Researcher: Which two chains are we looking at?

Modeller: The target is a DUF3368 domain-containing protein from Bacteria, possibly one domain of a longer chain. The binder is a 90-residue helical minibinder.

Target sequence: MKKGATFDSSFWVHAVYLDLVDFLLSDFELFCARAVEKELGRDNPTSLRLKALLAERGIKQAAPKSEKIRLYGDGERSAINLALERKLLLLIDDWRPYEAAQAAGVEVVNSLAYLVGLYQQKRVTPERALSALVRITRRGTLRPEWIQSAVRIVSAIRRKGEN
Starting binder sequence: DELLEELLKEIEKSSSAREALVAVMKKLQKEVAKGKSKKEMKKILKKVYKKFLKKFPSKEDRKRIILRFLNFGIPMGLADEVEEVIAENE

The predicted pose of the binder on its target:
Amino acid sequence: MKKGATFDSSFWVHAVYLDLVDFLLSDFELFCARAVEKELGRDNPTSLRLKALLAERGIKQAAPKSEKIRLYGDGERSAINLALERKLLLLIDDWRPYEAAQAAGVEVVNSLAYLVGLYQQKRVTPERALSALVRITRRGTLRPEWIQSAVRIVSAIRRKGEN
Amino acid sequence: DELLEELLKEIEKSSSAREALVAVMKKLQKEVAKGKSKKEMKKILKKVYKKFLKKFPSKEDRKRIILRFLNFGIPMGLADEVEEVIAENE
């Protein structure tokens, strides 16, 4: 049985831009909080991709049974509470919600760590990983220092004989 | 070194890699916030990583451990240290 995971809206957008969605579907049973779907809006490529997967039941819709208002953004709060209640992996990129989730005992992973993990498992080539990192850099929504770290890791294996 | 003993004890008492990783990463994050140096953190990460691999040796657990170490290293400014620890034990 696949490990259960849920995500917030920013992670989903980043996963689409990094071309991670098929890998995530292969690795996880994915749950989407209603508030996360709502935050992604309408008629954009990332929201349309999610709606198609929900319609196909490739991703399961869910909702937490309880919520406490501690963070801005209903999606982030819902994703954290869902992960806590169901012991799901939380796929999340924003630092503040990451800290709150980890303090509450939730297992968390960000999109760049997942991409680098795929690279280390040899499921993506260095060229594919670098191309994805260039795309997400142009979007401007991830911290540059985190992207630089990911670039260094995937570039080191490409240049292994150099050190 | 009291921290290292505490972390190793946390791993040893845990019944699953998931539980151990949640507890350990929470403590490591606090130590980075207190200003522990990269050199000190790498020494701790190396010993903790080895303990994880010894206690939880399955292929599934190894994947989880690597992913969670990368997830720690990238936002904490310790990505190079984590990558070196992982590479040294492969």
């Amino acid at each position: 049985m696949k490990k259960g995971a849920t995500f917030d809206s920013s992670f989903w957008v980043h996963a689409v831009y990094l071309d991670l969605v098929d890998f995530l579907l292969s690795d996880f049973e994915l749950f989407c909080a209603r508030a996360v779907e709502k935050e992604l809006g309408r008629d954009n490529p990332t929201s349309l991709r999610l709606k198609a997967l929900l319609a196909e039941r490739g991703i399961k819709q869910a909702a937490p049974k309880s919520e406490k208002i501690r963070l801005y953004g209903d999606g982030e709060r819902s994703a954290i509470n869902l992960a806590l209640e169901r012991k799901l992996l939380l796929l999340i990129d924003d630092w503040r919600p990451y800290e709150a989730a980890q303090a509450a005992g939730v297992e968390v992973v960000n999109s760049l760590a997942y991409l680098v993990g795929l690279y280390q498992q040899k499921r993506v080539t260095p060229e594919r990983a670098l191309s994805a990192l260039v795309r997400i850099t142009r979007r401007g929504t991830l911290r540059p220092e985190w992207i630089q770290s990911a670039v260094r890791i995937v570039s080191a294996i490409r240049r292994k004989g150099e050190n | 070194d009291e921290l290292l003993e505490e972390l190793l004890k946390e791993i040893e008492k845990s019944s699953s890699a998931r539980e151990a990783l949640v507890a350990v990463m929470k403590k490591l994050q606090k130590e980075v916030a207190k200003g522990k140096s990269k050199k000190e953190m790498k020494k701790i990460l190396k010993k903790v990583y080895k303990k994880f691999l010894k206690k939880f040796p399955s292929k599934e657990d190894r994947k989880r451990i690597i992913l969670r170490f990368l997830n720690f290293g990238i936002p904490m400014g310790l990505a190079d240290e984590v990558e070196e620890v992982i590479a040294e034990n492969e």

Researcher: Where do they meet?

Modeller: On the target, the site combines a helix carrying Trp95, Tyr98, Gln102 and Ala103, the loop from Gly105 to Asn110, a helix from Leu112 to Gln121, and another from Trp146 to Lys160. Lys3 sits at the edge. The binder covers this mainly with helices 2 and 4, while helix 5 reaches the Trp146–Lys160 helix. Everything here, structures and outcomes alike, is a structure model's prediction, and no experiment has checked it.

Researcher: Start with binder helices 2 and 4. True or false: K26Q/L67R strengthens predicted binding to the target.

Modeller: False; predicted binding gets much weaker, so the parent stays. In the parent, Lys26 hydrogen-bonds to the backbone of target Ala103, and Leu67 packs against Val109 and Ala113. The model finds no reliable placement for the mutant. A likely factor is Arg67, which brings charge to a greasy contact, but K26Q changes too, so the blame can't be assigned.

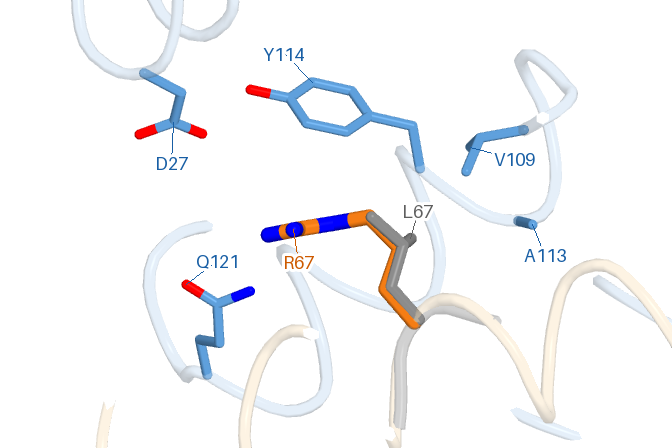
Close-up of L67R laid onto the parent's pose, with the old side chain gray, the new one orange, and target residues Asp27, Val109, Ala113, Tyr114 and Gln121 blue. These views use one predicted model apiece and draw its polar contacts as dashes; only those that persist from model to model count as bonds in the text.

Researcher: How does the R68K/E83V mutant, changed on helices 4 and 5, stack up against the parent on predicted binding?

Modeller: Far behind it, and the parent is kept. Arg68 forms a salt bridge with target Glu107 and hydrogen-bonds to the backbone of Val108; Lys68 keeps the second contact but loses the salt bridge. Glu83 hydrogen-bonds to Gln120 and packs on Ile153, whereas Val83 touches Ala156 instead. Lost polar contacts at both positions may contribute, and the pair doesn't separate them.

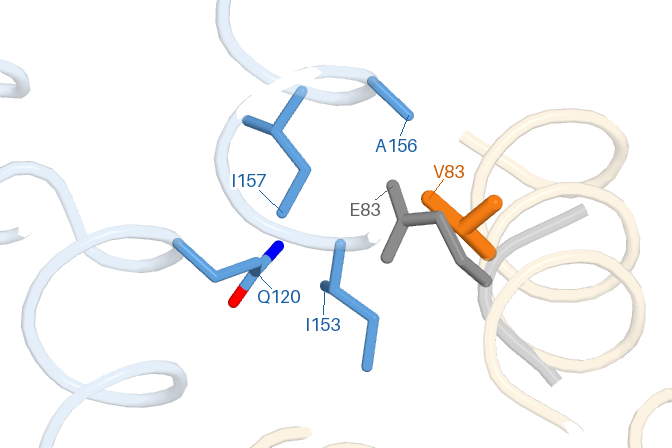
Close-up of E83V with target residues Gln120, Ile153, Ala156 and Ile157.

Researcher: Does Q29R/R64S hurt the binder's predicted binding?

Modeller: Yes, it hurts badly, and the parent remains. Gln29, on helix 2, packs on target Trp95 and hydrogen-bonds to Gln102. Arg29 instead forms a salt bridge with Glu99 and packs on Gln102. On helix 4, Arg64 pairs with Glu107 but also sits near the like-charged Lys3; Ser64 only grazes Lys3. Binder Lys26 also loses its bond to the Ala103 backbone. The new salt bridge perhaps fails to repay these losses.

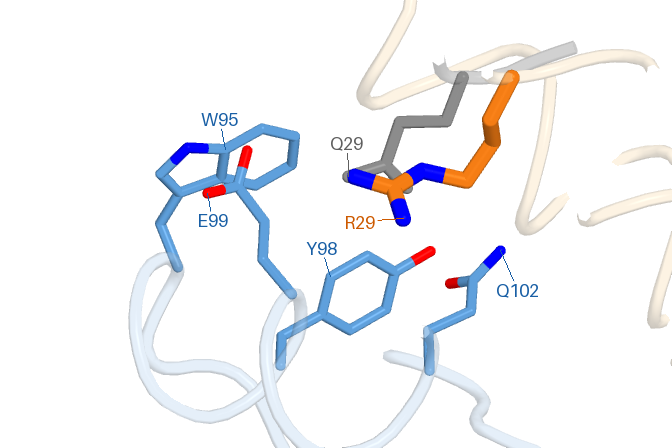
Close-up of Q29R with target residues Trp95, Tyr98, Glu99 and Gln102.

Researcher: Could R68K/L70A, both on helix 4, give the binder a tighter predicted hold on the target?

Modeller: No, a much looser predicted hold; the parent stands. Arg68 has its contacts with Glu107 and Val108, and Leu70 packs on target Val116. With both replaced, the model can't settle on how the mutant docks. Alanine offers less greasy surface than leucine, which may matter here, though R68K could share the fault.

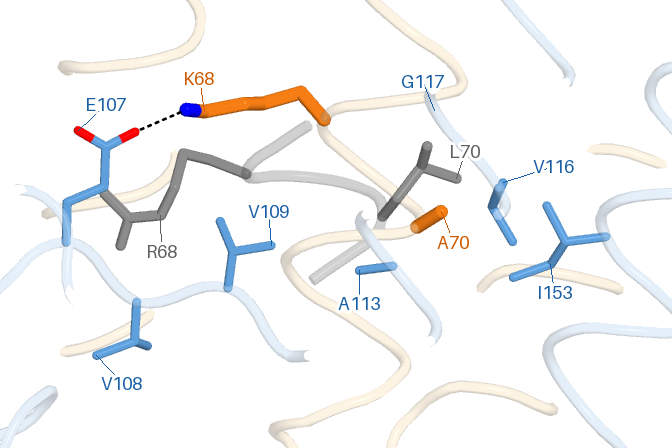
Close-up of R68K/L70A with target residues Glu107, Val108, Val109, Ala113, Val116, Gly117 and Ile153.

Researcher: True or false: R64A/L67M strengthens predicted binding.

Modeller: False; it is predicted to be far weaker, and the parent is unchanged. Ala64 makes no lasting contact, so Arg64's salt bridge with target Glu107 goes. Met67 still packs on Val109 but trades Ala113 for Tyr114. Elsewhere, Arg68 loses its own salt bridge with Glu107 while gaining a hydrogen bond to Gln102. Less charge pairing with Glu107 is one plausible reason; the change at 67 is another candidate.

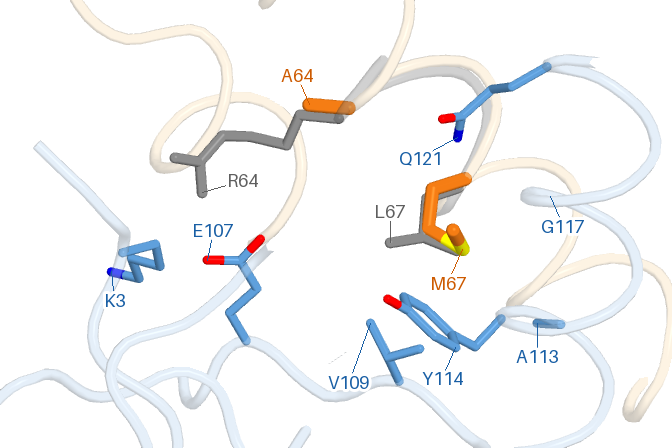
Close-up of R64A/L67M with target residues Lys3, Glu107, Val109, Ala113, Tyr114, Gly117 and Gln121.

Researcher: How does the Q29E/L70S mutant compare with the parent on predicted binding?

Modeller: Well behind it, so the parent carries on. Gln29 had Trp95 and Gln102 as target partners, and Leu70 had Val116. The mutant's docking is too uncertain to read new contacts from. Ser70 puts a small polar group where a greasy one faced a valine, a plausible weakness, but Q29E may also be costly.

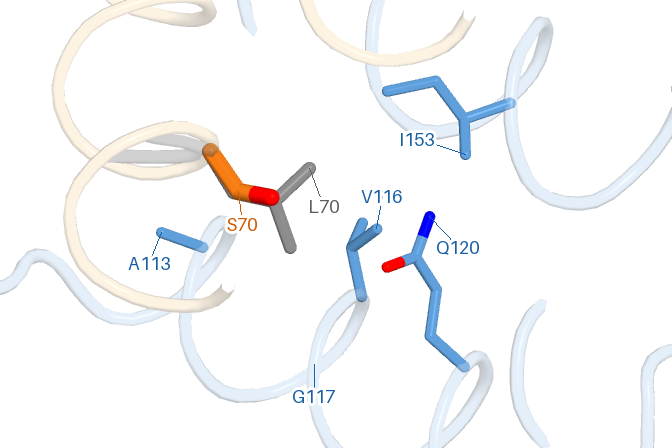
Close-up of L70S laid onto the parent's pose, with target residues Ala113, Val116, Gly117, Gln120 and Ile153.

Researcher: Does R18Q/E83D, on helices 2 and 5, hurt predicted binding?

Modeller: Yes, predicted binding is worse, though the drop is not among the large ones. The parent stays. Arg18 packs on target Glu107; Gln18 does too, and adds hydrogen bonds to Lys3 and Glu107. Asp83 keeps Glu83's contacts with Gln120 and Ile153. Leu70 even gains Gln120. These contacts don't explain the loss.

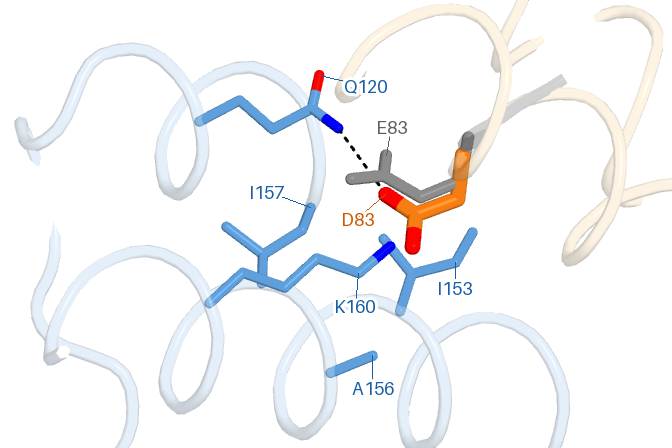
Close-up of E83D with target residues Gln120, Ile153, Ala156, Ile157 and Lys160.

Researcher: Could Q29S/R64V give the binder a tighter predicted hold?

Modeller: Yes, a tighter predicted hold, and this mutant becomes the new parent. Ser29 keeps the hydrogen bond to target Gln102 but gives up packing on Trp95. Val64 drops the salt bridge with Glu107, leaving only slight contact there, and removes a positive charge from beside Lys3. Arg18 now reaches Lys3 and Lys63 reaches Gln121, while Glu83 loses its bond to Gln120. Relief of repulsion at Lys3 may help, but R64S and R64A also removed that charge in losing pairs, so the contacts leave the gain only partly explained.

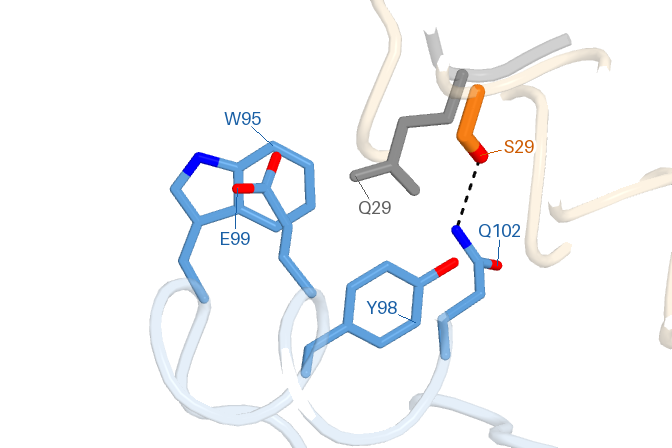
Close-up of Q29S with target residues Trp95, Tyr98, Glu99 and Gln102.

Researcher: From that new parent, true or false: I74W/M76S strengthens predicted binding.

Modeller: False; predicted binding drops sharply, and the Q29S/R64V parent is retained. Ile74 packs on target Leu112, Ala113 and Trp146, and Met76 packs on Trp95. The mutant has no dependable docked position. Tryptophan may be too bulky for the space isoleucine fills, while Ser76 loses greasy surface; either or both could be responsible.

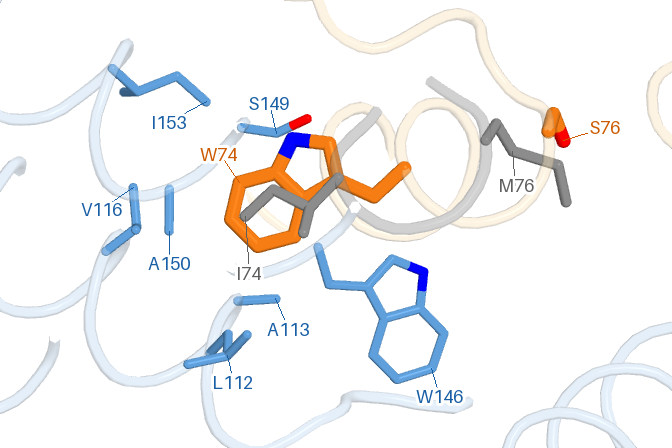
Close-up of I74W/M76S with target residues Leu112, Ala113, Val116, Trp146, Ser149, Ala150 and Ile153.

Researcher: How does the L70F/N71R mutant stack up on predicted binding?

Modeller: Far behind the parent, which is kept. Leu70 packs on target Val116. Asn71 hydrogen-bonds to Tyr98, Asn110 and the backbone of Val108, and packs on Val109 and Ala113. Once both change, the model can't place the binder with confidence. Arg71 is larger and charged, so it may not fit asparagine's role, but Phe70 is also bulkier than leucine.

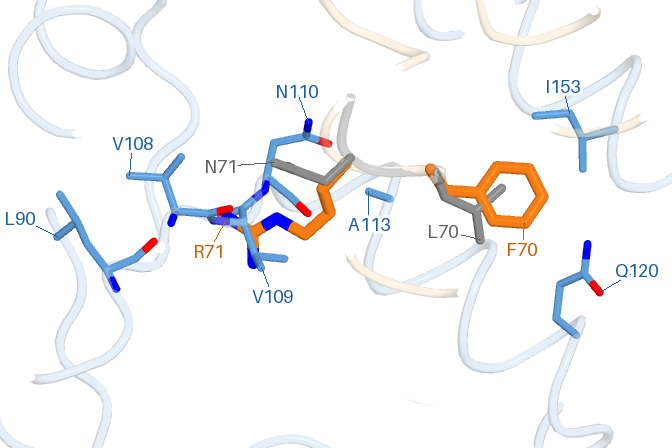
Close-up of L70F/N71R laid onto the parent's pose, with target residues Leu90, Val108, Val109, Asn110, Ala113, Gln120 and Ile153.

Researcher: Does K26R/E84Q hurt predicted binding?

Modeller: No, predicted binding is essentially unchanged, and the parent is not replaced. Arg26 keeps both the packing on target Ala103 and the hydrogen bond to its backbone. Residue 84, on helix 5, has no lasting target contact before or after. Lysine and arginine share a positive charge, which probably makes this an easy swap.

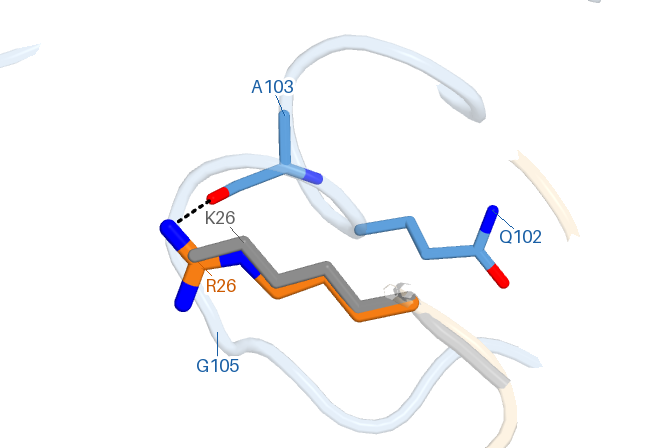
Close-up of K26R with target residues Gln102, Ala103 and Gly105.

Researcher: Could R18E/S29P, both on helix 2, give a tighter predicted hold?

Modeller: No, a far looser predicted hold; the parent stays. Arg18 forms a salt bridge with target Glu107. Glu18 pairs with Lys3 instead, but now sits near Glu107 with the same charge. Pro29 loses Ser29's hydrogen bond to Gln102. Repulsion at Glu107 and the missing hydrogen bond could both weigh against the mutant.

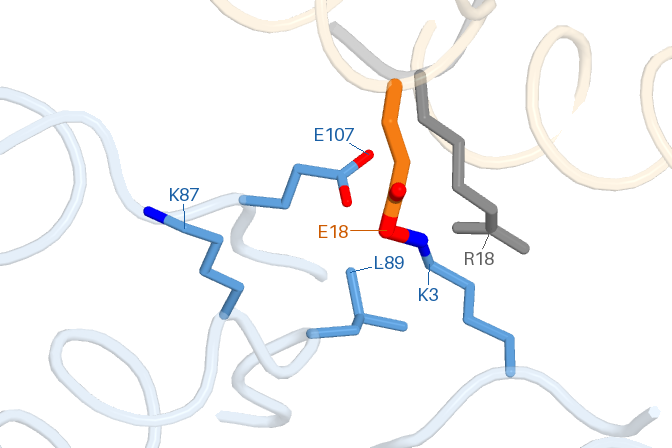
Close-up of R18E with target residues Lys3, Lys87, Leu89 and Glu107.

Researcher: True or false: L67Y/L70I strengthens predicted binding.

Modeller: False; it is predicted to be much weaker, and the parent holds its place. Leu67 packs on target Val109, Ala113 and Tyr114; Tyr67 keeps Val109, gains Gly117 and loses the other two. Ile70 keeps Val116 and adds Gln120. Asn71 loses its side-chain bond to Asn110, and Lys63 loses Gln121. Tyrosine's extra bulk may disturb the fit, though L70I can't be cleared.

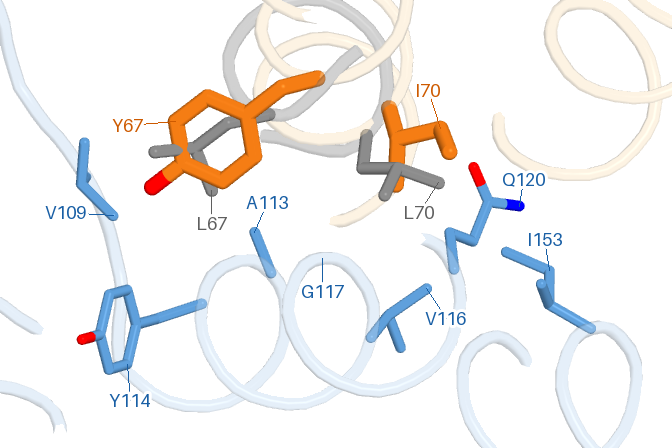
Close-up of L67Y/L70I with target residues Val109, Ala113, Tyr114, Val116, Gly117, Gln120 and Ile153.

Researcher: How does the I66V/L70G mutant, again on helix 4, compare on predicted binding?

Modeller: Far behind, with the parent unchanged. Ile66 packs on target Gln120 and Leu70 on Val116. The mutant's pose is too unsure to trust. Glycine has no side chain to pack on Val116, probably a larger loss than trimming isoleucine to valine, but the pair doesn't prove it.

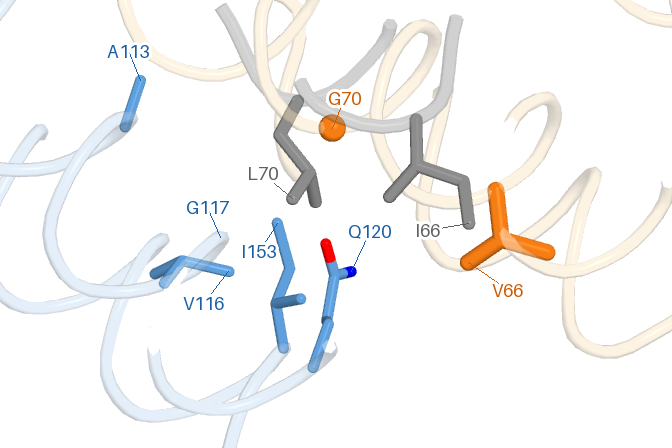
Close-up of I66V/L70G with target residues Ala113, Val116, Gly117, Gln120 and Ile153.

Researcher: Does I74V/E83R hurt predicted binding?

Modeller: Yes, severely, and the parent stays. Ile74 packs on target Leu112, Ala113 and Trp146. Glu83 packs on Ile153 and forms a salt bridge with Lys160. No trustworthy arrangement emerges for the mutant. Arg83 would bring positive charge towards Lys160, a likely problem, while Val74 is only slightly smaller than isoleucine. Their shares remain unknown.

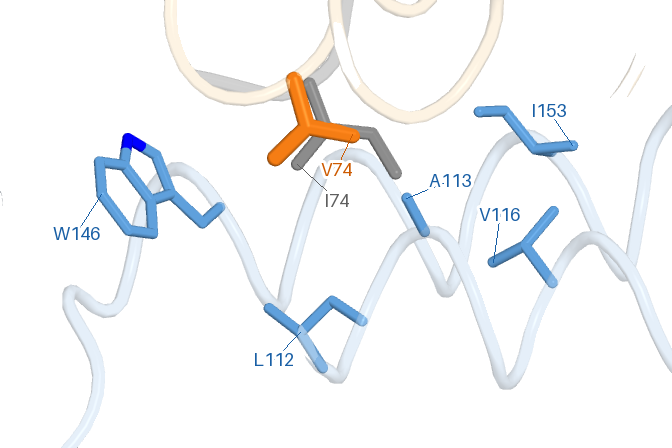
Close-up of I74V laid onto the parent's pose, with target residues Leu112, Ala113, Val116, Trp146 and Ile153.

Researcher: Could K26R/V64H give a tighter predicted hold?

Modeller: No, a looser predicted hold, by a clear but not large margin. The parent is kept. Arg26 again preserves the contacts with target Ala103. His64 gains a hydrogen bond to Glu107, which Val64 barely meets. Since K26R was level alongside E84Q, V64H is the likelier culprit, but the added contact doesn't explain why.

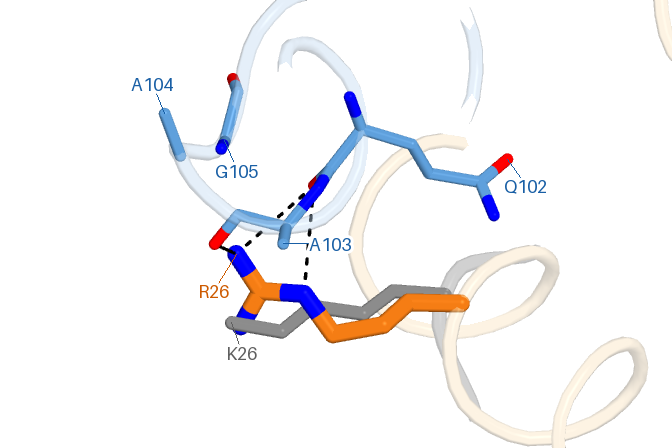
Close-up of K26R with target residues Gln102, Ala103, Ala104 and Gly105.

Researcher: True or false: K30E/P75V strengthens predicted binding.

Modeller: True, predicted binding improves, and this mutant becomes the parent. Residue 30, on helix 2, has no lasting target contact either way. Pro75 packs on target Trp95 and Trp146; Val75 keeps both, adds Tyr98, and its backbone hydrogen-bonds to Trp146. Nearby, Ile74 gains Val116 and Ser149, and Leu70 gains Ile153, while Asn71 loses its side-chain bond to Asn110. The wider contact around Val75 may explain the gain, though K30E isn't tested alone.

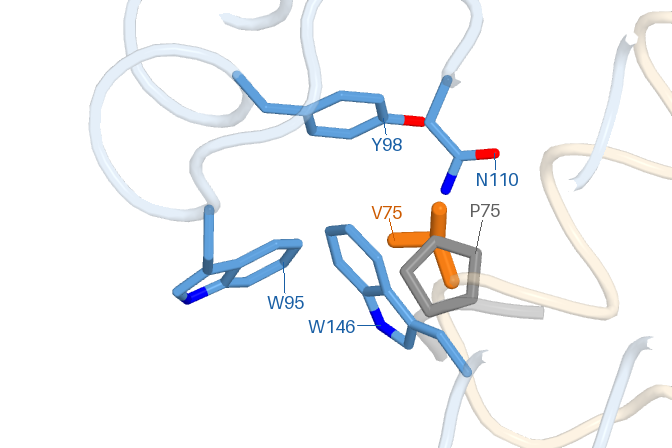
Close-up of P75V with target residues Trp95, Tyr98, Asn110 and Trp146.

Researcher: So which design stands as the overall best?

Modeller: The one carrying Q29S/R64V and K30E/P75V, predicted to bind far better than the starting design.

Final binder sequence: DELLEELLKEIEKSSSAREALVAVMKKLSEEVAKGKSKKEMKKILKKVYKKFLKKFPSKEDRKVIILRFLNFGIVMGLADEVEEVIAENE

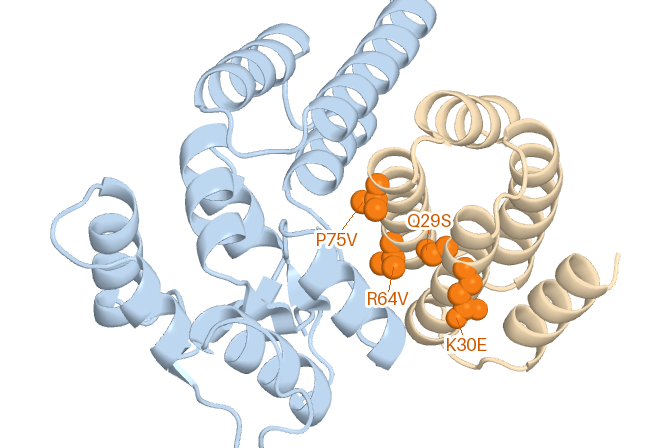
The whole final complex, target pale blue and binder pale orange, with the side chains that differ from the start as orange spheres.

Researcher: What does this target want from a binder?

Modeller: The predictions favor a greasy strip on helix 4. Leu67 meets Val109 and Ala113, Leu70 meets Val116 and Ile153, and Ile74 reaches from Leu112 to Ile153. Val75 and Met76 cover Trp95, with Val75 also on Tyr98 and Trp146. Every replacement tried at 67, 70 or 74 lost, whether polar, smaller, bulkier or similar in size, but always in a pair, so these are strong hints rather than isolated proofs.

Around that strip, polar groups need matching. Asn71 suits the Tyr98 and Val108–Asn110 region, and Arg68 serves Glu107 and the Val108 backbone; N71R and both R68K pairs lost. Arg18 also favors Glu107. At 26, a positive side chain reaches the Ala103 backbone, and arginine looks tolerable. At 29, small, polar serine keeps Gln102, whereas the arginine, glutamate and proline mutants lost. At 64, valine is the only replacement seen in a winning pair, so losing a salt bridge there isn't necessarily harmful. On helix 5, acidic residues suit the basic patch: Asp80 pairs with Arg152 and Glu90 with Lys160. Glu83 packs on Ile153 and Ala156, and all its replacements lost in pairs.

What to avoid, then, is charge or misfit bulk in the greasy strip, negative charge beside Glu107, and positive charge beside Lys160. Nor is counting contacts enough: some mutants gain them and are still predicted to bind worse.